# Recognition of a metallo-hydrolase surface by a minibinder

The target was a metallo-hydrolase from Bacillales with the metallo-β-lactamase (MBL) fold. The site consisted mainly of β-strands and their connecting loops, with a small helical segment.

Target sequence: IAPSLPFIKRTLADAEELDVAGGLVVIHTPGHTEGHISLYHPMSKTLITGDAMLIRESTLQGPNPIQTPNLDQAYQSLARFAAFDIKRVICYHGGTYESGTLNEEIAQIVEMGPAK

Starting sequence of the 67-residue minibinder: QDYELLVRIELEPRPGSDHPPPPAELYLRKDRSAVLVYLDDGEGRGRSIELDAEEAREIFPPLFAAR

Here is the predicted structure of the unmutated complex.
Amino acid sequence: IAPSLPFIKRTLADAEELDVAGGLVVIHTPGHTEGHISLYHPMSKTLITGDAMLIRESTLQGPNPIQTPNLDQAYQSLARFAAFDIKRVICYHGGTYESGTLNEEIAQIVEMGPAK
Amino acid sequence: QDYELLVRIELEPRPGSDHPPPPAELYLRKDRSAVLVYLDDGEGRGRSIELDAEEAREIFPPLFAAR
């Protein structure tokens, strides 16, 4: 594997895997912005959510309702994470969260939806 | 430069959208102490998370084997 080559431009289907860093999957997760994406790394089972989720008081939470213009869309986007076996999330707000039940935790957040 | 660009991902807009998603970038610090994950917030203000070497080795082991 030659990790030093930049990938400048590519059109990607939802959930397409890139042959970089041992495999990266791009997931379209609109809501915060129309073009928001999250990244999934299959080898480490790590989801980099970006602004799609946050960690606050050591608790994984859905998108920030104040900073997420299309909150319903953002919650629908989280449902796409069910396709992946997730053991770690990394969020822009709050950092890293690990759990053996992350898929269930995320599914519960999606089911409950926006609280207010 | 203290960082080497490893990946830049540019997406076309989704059907029905006029705007491409902002690019995502991964950088490796030249001393291999960290990986930086950068996403633009769509308003020209970038956000990044820096993973220290221990986290980065666990998450991206092929990068460290190749370097």

All structures were computed models, and all binding outcomes were predicted from them rather than measured. Each mutant was made from and compared with the baseline, the best design up to that point. Mutations were carried forward only where stated.

## The binder's helix and fourth strand

I59D replaced an isoleucine in the binder's helix with aspartate. The starting design could not be placed reliably on the target, so the partners of Ile59 were unknown. The prediction for I59D was that binding went down. The mutant also lacked a dependable pose, leaving no contacts to explain the loss.

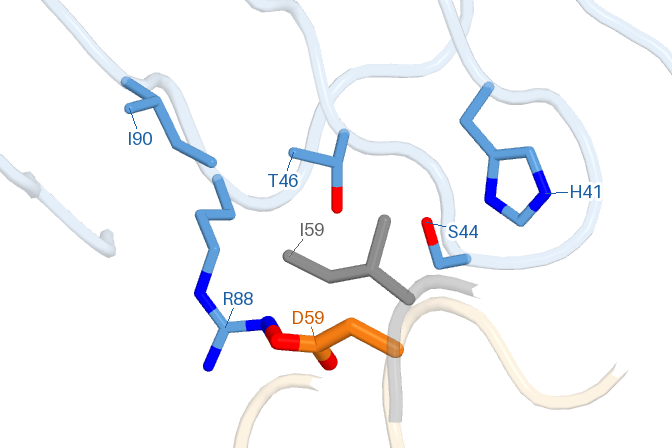
I59D near target His41, Ser44, Thr46 and Arg88, with the old side chain gray, the new one orange and target residues blue. Throughout, dashed lines are the polar contacts of just the one model drawn; the text follows the consensus of the predictions, so the two can differ.

R47K exchanged one basic residue for another in the fourth strand, where the partners of binder Arg47 were likewise unknown. This mutation seemed to help predicted binding, and the mutant became the baseline. Binder Lys47 lay against target Tyr92 and formed a backbone hydrogen bond with it. Lysine's slimmer tip may have fitted better than arginine's broad guanidinium group.

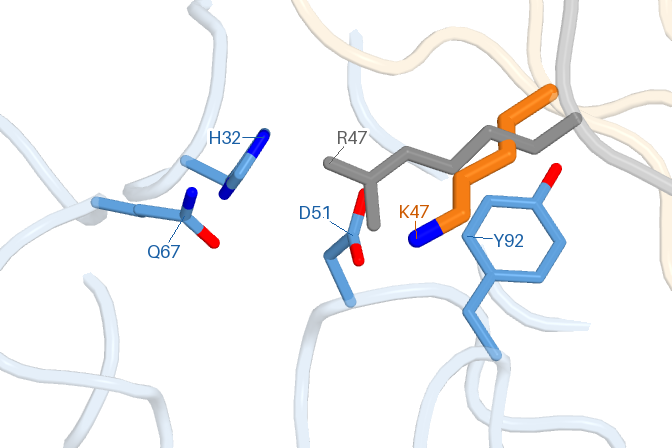
R47K with target His32, Asp51, Gln67 and Tyr92.

R8T and I49S came together. Binder Arg8, in the first strand, had paired its backbone with target Phe7, while binder Ile49, in the fourth, rested on target Ile90 and Tyr92. The computed outcome was a large loss of binding. The binder no longer had a reliable placement. A small, polar serine plausibly left a hydrophobic patch uncovered, although R8T may have contributed.

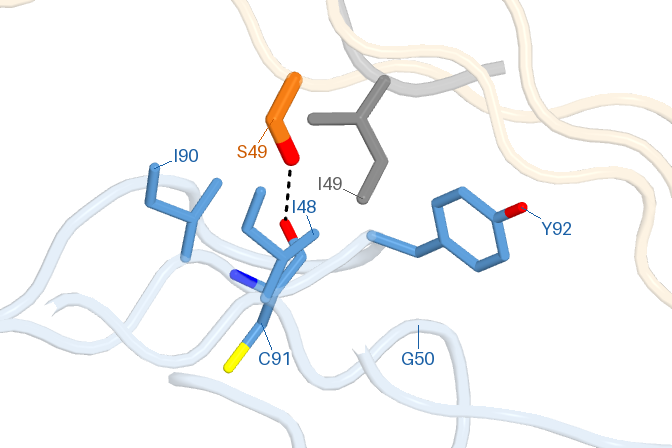
I49S with target Ile48, Ile90, Cys91 and Tyr92.

E55L altered a helix glutamate that only grazed target Thr96. Set against the baseline, the mutant was predicted to bind about the same. Binder Leu55 met target Arg88, and binder Ile49 reached target Cys91, but binder Asp41 lost its backbone hydrogen bond to target His32. The gains and losses may have cancelled.

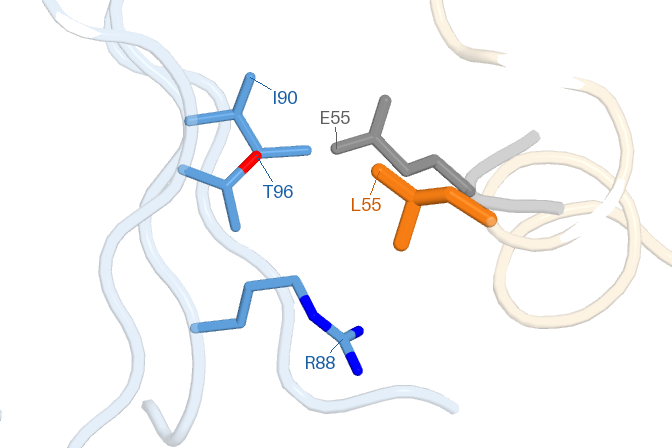
E55L with target Arg88, Ile90 and Thr96.

## The strand edge and surrounding contacts

L6V was combined with P23F. Binder Leu6, in the first strand, had brushed target Leu5 and Pro6, and binder Pro23, in the second, had no steady partner. In the model, this mutant looked like a large improvement, and both mutations were carried forward. Binder Val6 formed a backbone hydrogen bond with target Ile8, as did binder Arg8 with target Arg10, whereas binder Phe23 merely skimmed target Ile37. Some contacts were lost, including those with target Val20 and Leu39. Because β-branched valine favors an extended backbone, better strand pairing was a plausible cause, but neither mutation was tested alone.

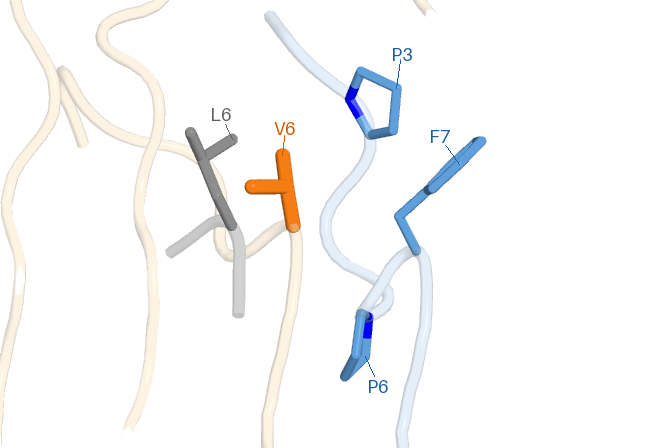
L6V with target Pro3, Pro6 and Phe7.

F23L and P62I changed that lightly engaged phenylalanine and a binder loop proline seated on target Ala21 and Met43. In short, the prediction was likely worse binding. Binder Leu23 still grazed target Ile37, but binder Ile62 retained only target Ala21, and the backbone bond from binder Val6 to target Ile8 disappeared. Either loss could have mattered.

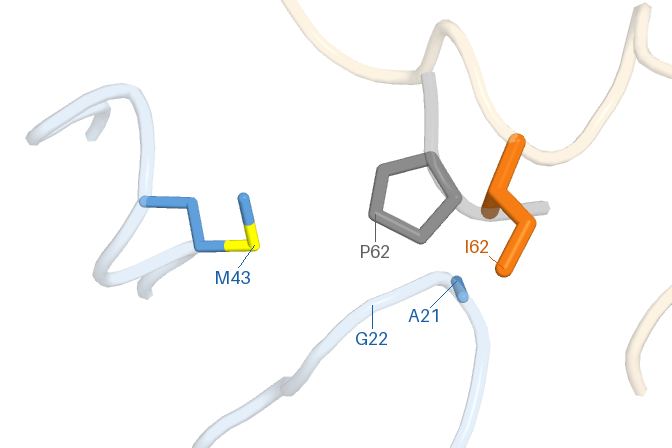
P62I with target Ala21, Gly22 and Met43.

## Charged residues at the interface

D41L and K47V each removed a charge. Binder Asp41, in a loop, had hydrogen-bonded to target Thr33 and touched target Gly35. Binder Lys47 by then formed a salt bridge with target Asp51, besides engaging target Tyr92. The call from the model was that binding fell sharply. Binder Leu41 made a backbone hydrogen bond to target Thr33 and met target His36. Binder Val47 still touched target Tyr92 but lost its hydrogen bond and salt bridge. Hydrocarbon side chains probably served this polar region poorly, though their separate costs were unresolved.

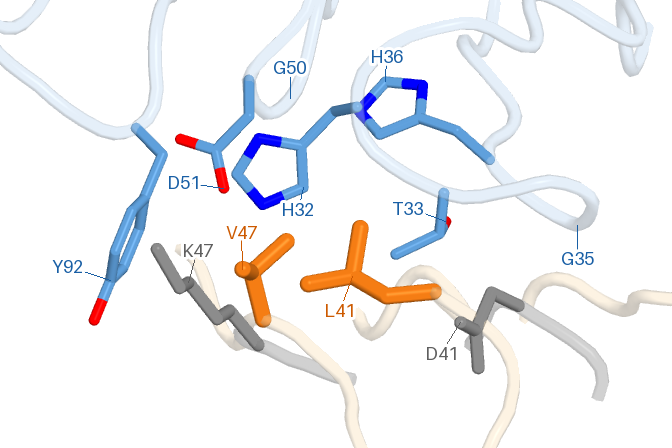
D41L and K47V with target Thr33, Gly35, His36, Asp51 and Tyr92.

R45N shortened a binder loop arginine that leaned on target Thr33. The mutation seemed not to matter for predicted binding. Binder Asn45 scarcely reached the threonine, suggesting that the original contact had contributed little.

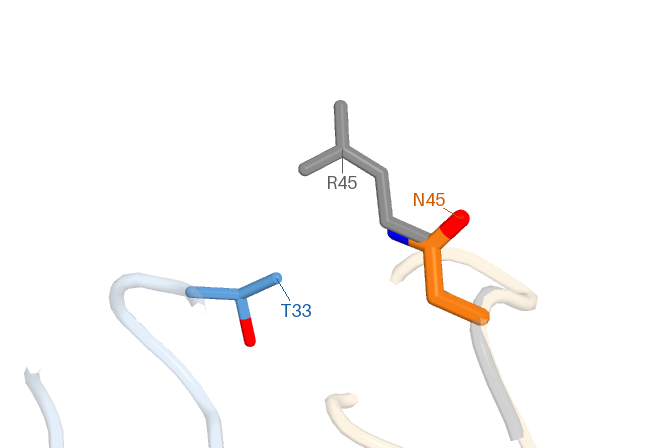
R45N beside target Thr33.

D40E was paired with E55L. Binder Asp40, in the third strand, had faint contact with target Gly35 and Ile37, while binder Glu55 now hydrogen-bonded to target Thr96. The predicted outcome was a loss of binding. Binder Glu40 grazed target Ile37, binder Leu55 traded the hydrogen bond for contact with target Arg88, and binder Val6 lost its pairing with target Ile8. The earlier neutrality of E55L cast suspicion on D40E, but the baseline had since changed.

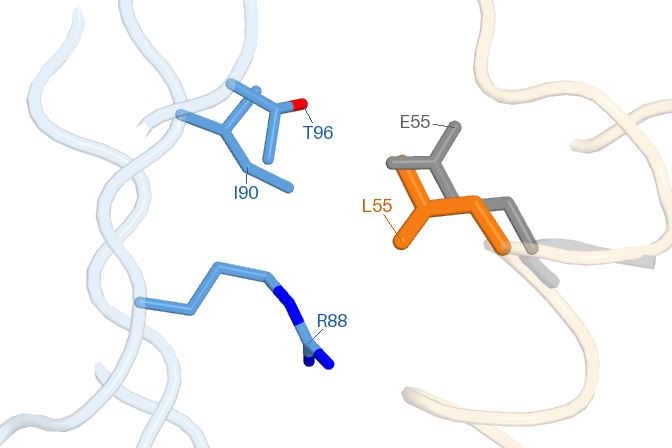
E55L alongside target Arg88, Ile90 and Thr96.

E58D and L63M were both conservative. Binder Glu58, in the helix, formed a salt bridge with target Arg88 while lying near the like-charged target Glu98, and binder Leu63, in a loop, touched target Ala21. Mutant and baseline were expected to bind about equally. Binder Asp58 preserved the bridge and binder Met63 the alanine contact, which probably explained the tolerance.

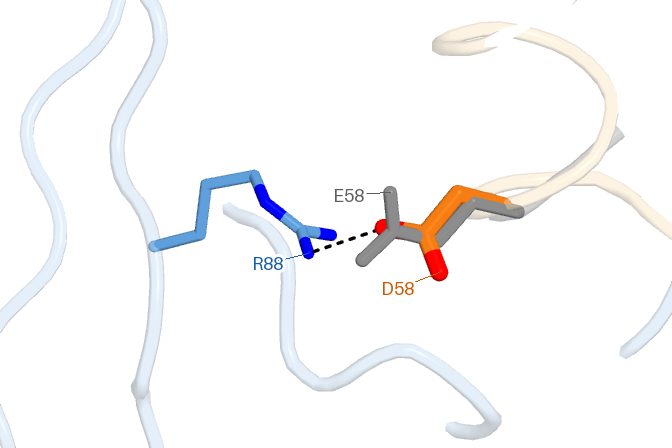
E58D beside target Arg88.

E10L and R14T followed. Binder Glu10, in the first strand, paired through its backbone with target Arg10 and Leu12. Binder Arg14, in the next loop, lay against target His28 and formed a salt bridge with target Glu34. The mutant looked like a step backward in predicted binding. Binder Leu10 kept the pairing and added contact with target Lys9, but binder Thr14 had no lasting partner. Loss of the arginine's interactions was the likelier cause, though it was not isolated.

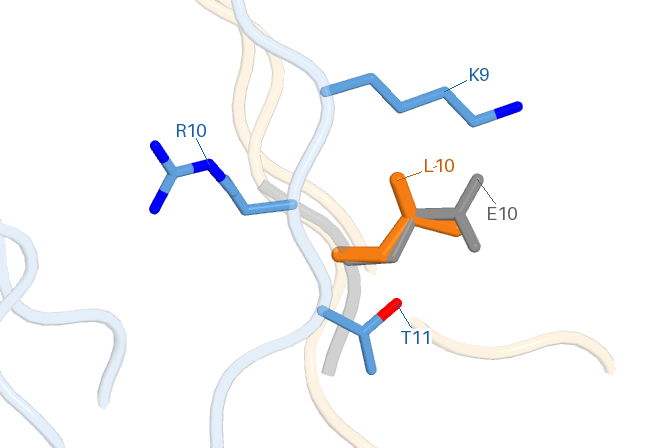
E10L with target Lys9, Arg10 and Thr11.

## The binder's first and second strands

V6R and K30A altered the binder valine paired with target Ile8 and a binder loop lysine that just reached target Ile1. In brief, the model indicated likely no change in binding. Binder Arg6 kept the backbone bond and lay along target Leu5, while binder Ala30 made no steady contact. Pairing at this position evidently did not require β-branching.

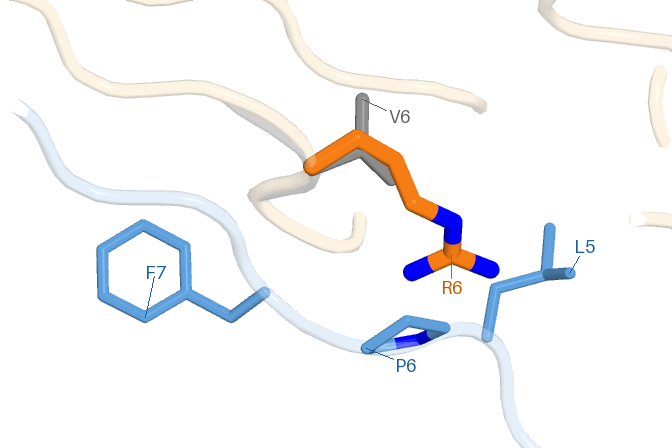
V6R with target Leu5, Pro6 and Phe7.

A24M and L26W enlarged side chains in the second strand. Binder Ala24 had lightly touched target Val26 and Ile37, and binder Leu26 rested on target Leu24. Here the prediction was that binding dropped steeply. Binder Met24 reached target Leu39, and binder Trp26 spanned target Ala21, Leu24 and Leu39. However, binder Val6 lost its bond to target Ile8, and binder Val7 left target Leu24. The added bulk may have wedged the first strand out of position.

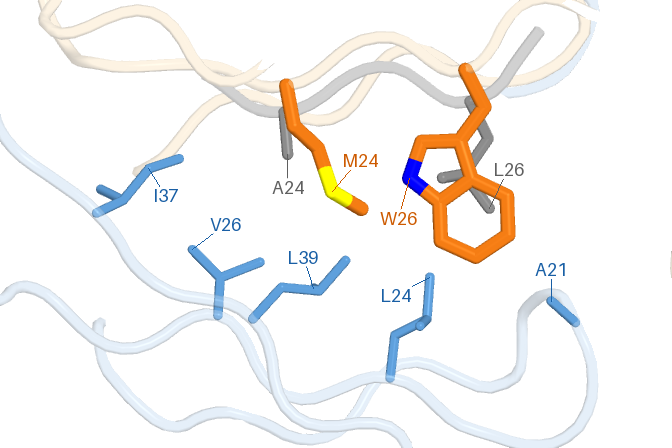
L26W and A24M with target Ala21, Leu24, Val26, Ile37 and Leu39.

F23Y and A66V changed binder Phe23, marginally in contact with target Ile37, and binder Ala66, a loop residue without a steady partner. The pair seemed to make no real difference to modelled binding. Binder Tyr23 and Val66 remained just as peripheral, probably leaving their extra atoms little to act on.

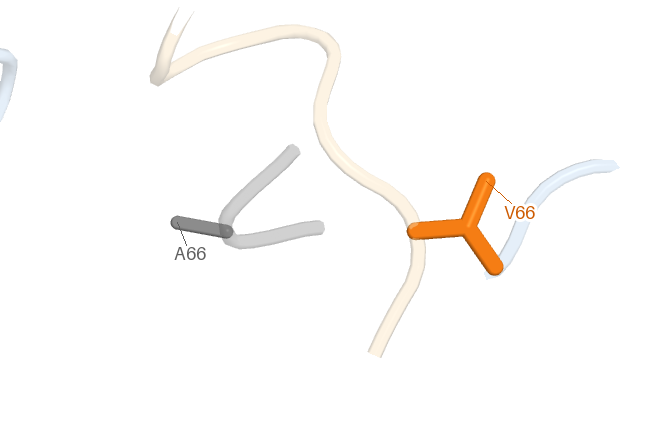
A66V, with the old binder laid onto the new pose and no target residue close enough to draw.

A24D and E55D placed aspartate at the binder alanine near target Val26 and Ile37, and at the binder glutamate bonded to target Thr96. The result was a large predicted loss of binding. Binder Asp24 pressed against target Leu39, and binder Asp55 lost steady contact. Burying a carboxylate among hydrophobic residues was probably costly, and the missing hydrogen bond may have added to the penalty.

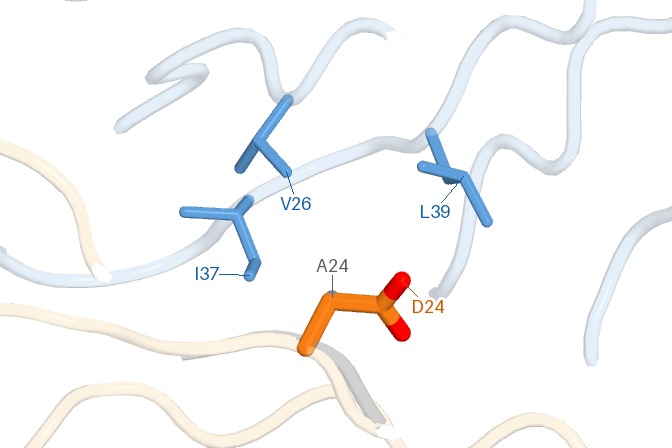
A24D with target Val26, Ile37 and Leu39.

V6I and I9V both lay in the first strand, where binder Val6 paired with target Ile8 and binder Ile9 nestled among target Leu12, Leu18, Leu24 and Val26. Compared with the baseline, the mutant had about the same computed binding. Binder Ile6 kept the pairing and touched target Leu5, while binder Val9 retained only target Leu12 and Val26. New contacts from binder Val7 to target Val20 and binder Glu12 to target Thr11 may have compensated.

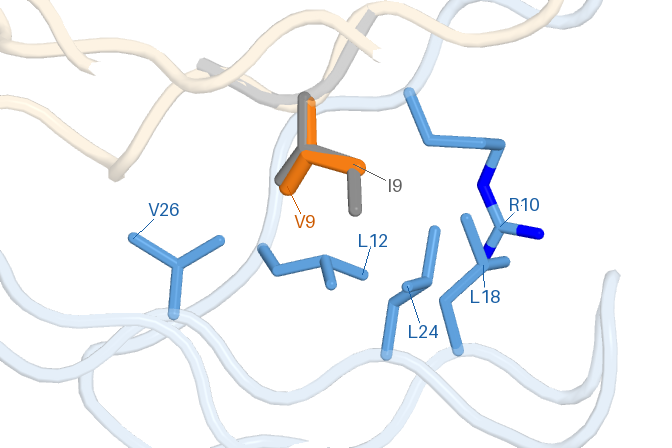
I9V with target Leu12, Leu18, Leu24 and Val26.

## The helix face and the start of the first strand

E58R reversed the charge of the binder glutamate that bridged to target Arg88 and lay near target Glu98. In predicted binding, the mutant looked like an even trade. Binder Arg58 bridged to target Glu98 and lay near target Arg88, so attraction and repulsion apparently just swapped partners.

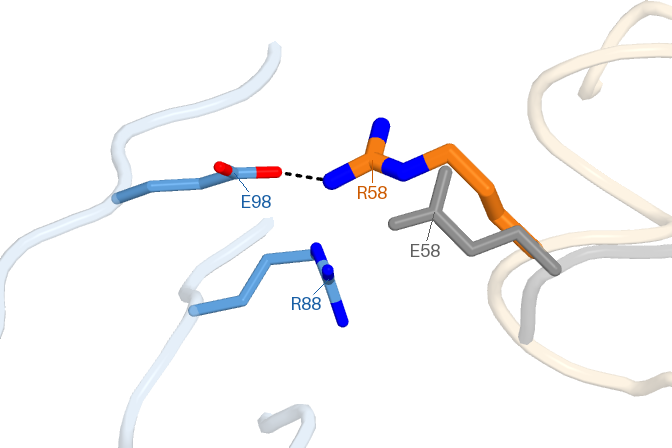
E58R with target Arg88 and Glu98.

L5P accompanied I59V. Binder Leu5 had brushed target Leu5 and Phe7. Binder Ile59 made a backbone hydrogen bond to target His41 and touched target Ser44, Thr46 and Arg88. Put briefly, the prediction was likely better binding, and both mutations were kept. Binder Pro5 settled against target Phe7, binder Val59 added a backbone hydrogen bond to target Ser44, and binder Leu51 reached target Ile90. Proline may have suited the aromatic ring, and the smaller valine may have let the helix sit closer, but their effects were not separated.

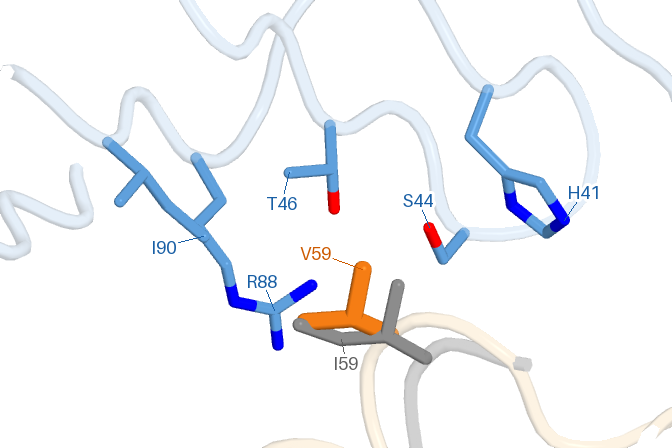
I59V with target His41, Ser44, Thr46, Arg88 and Ile90.

## The interface as a whole

The best design overall carried L5P, L6V, P23F, R47K and I59V. It had a confidently modelled interface and was predicted to bind far better than the start.

Final sequence: QDYEPVVRIELEPRPGSDHPPPFAELYLRKDRSAVLVYLDDGEGRGKSIELDAEEAREVFPPLFAAR

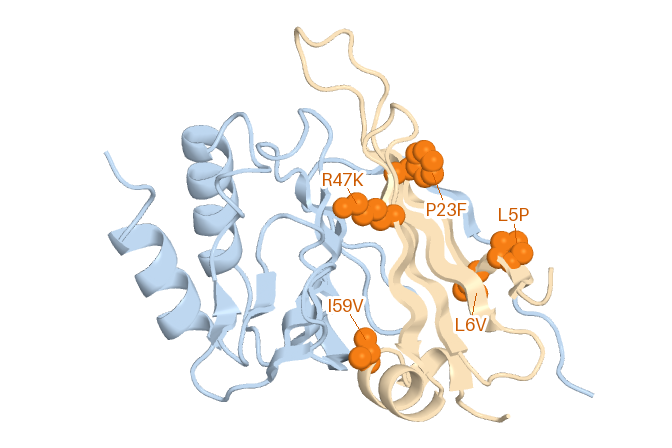
The whole final complex, with the target pale blue, the binder pale orange and side chains that differ from the start as orange spheres.

The predictions favored a binder strand, spanning positions 6 to 12, that paired its backbone with target Ile8, Arg10 and Leu12. Valine, isoleucine and arginine all served at binder position 6. Binder Val7, Ile9, Leu11 and Leu26 covered the adjoining hydrophobic face, with a small alanine at position 24. Further nonpolar contacts placed binder Pro5 on target Phe7, binder Ile49 on target Ile90 and Tyr92, binder Val59 by target Thr46, and binder Pro62 on target Ala21 and Met43.

At the target's polar loops, the favored designs offered complementary side chains: binder Arg14 for target Glu34, binder Asp41 for target Thr33, and binder Lys47 for target Asp51. Binder positions 30, 45, 58, 63 and 66 tolerated the substitutions tried. Although the evidence came mostly from paired mutations, the predictions argued against added bulk at binder positions 24 and 26, aspartate at 24 or 59, serine at 49, removal of those polar partners, and changes that loosened the strand pairing.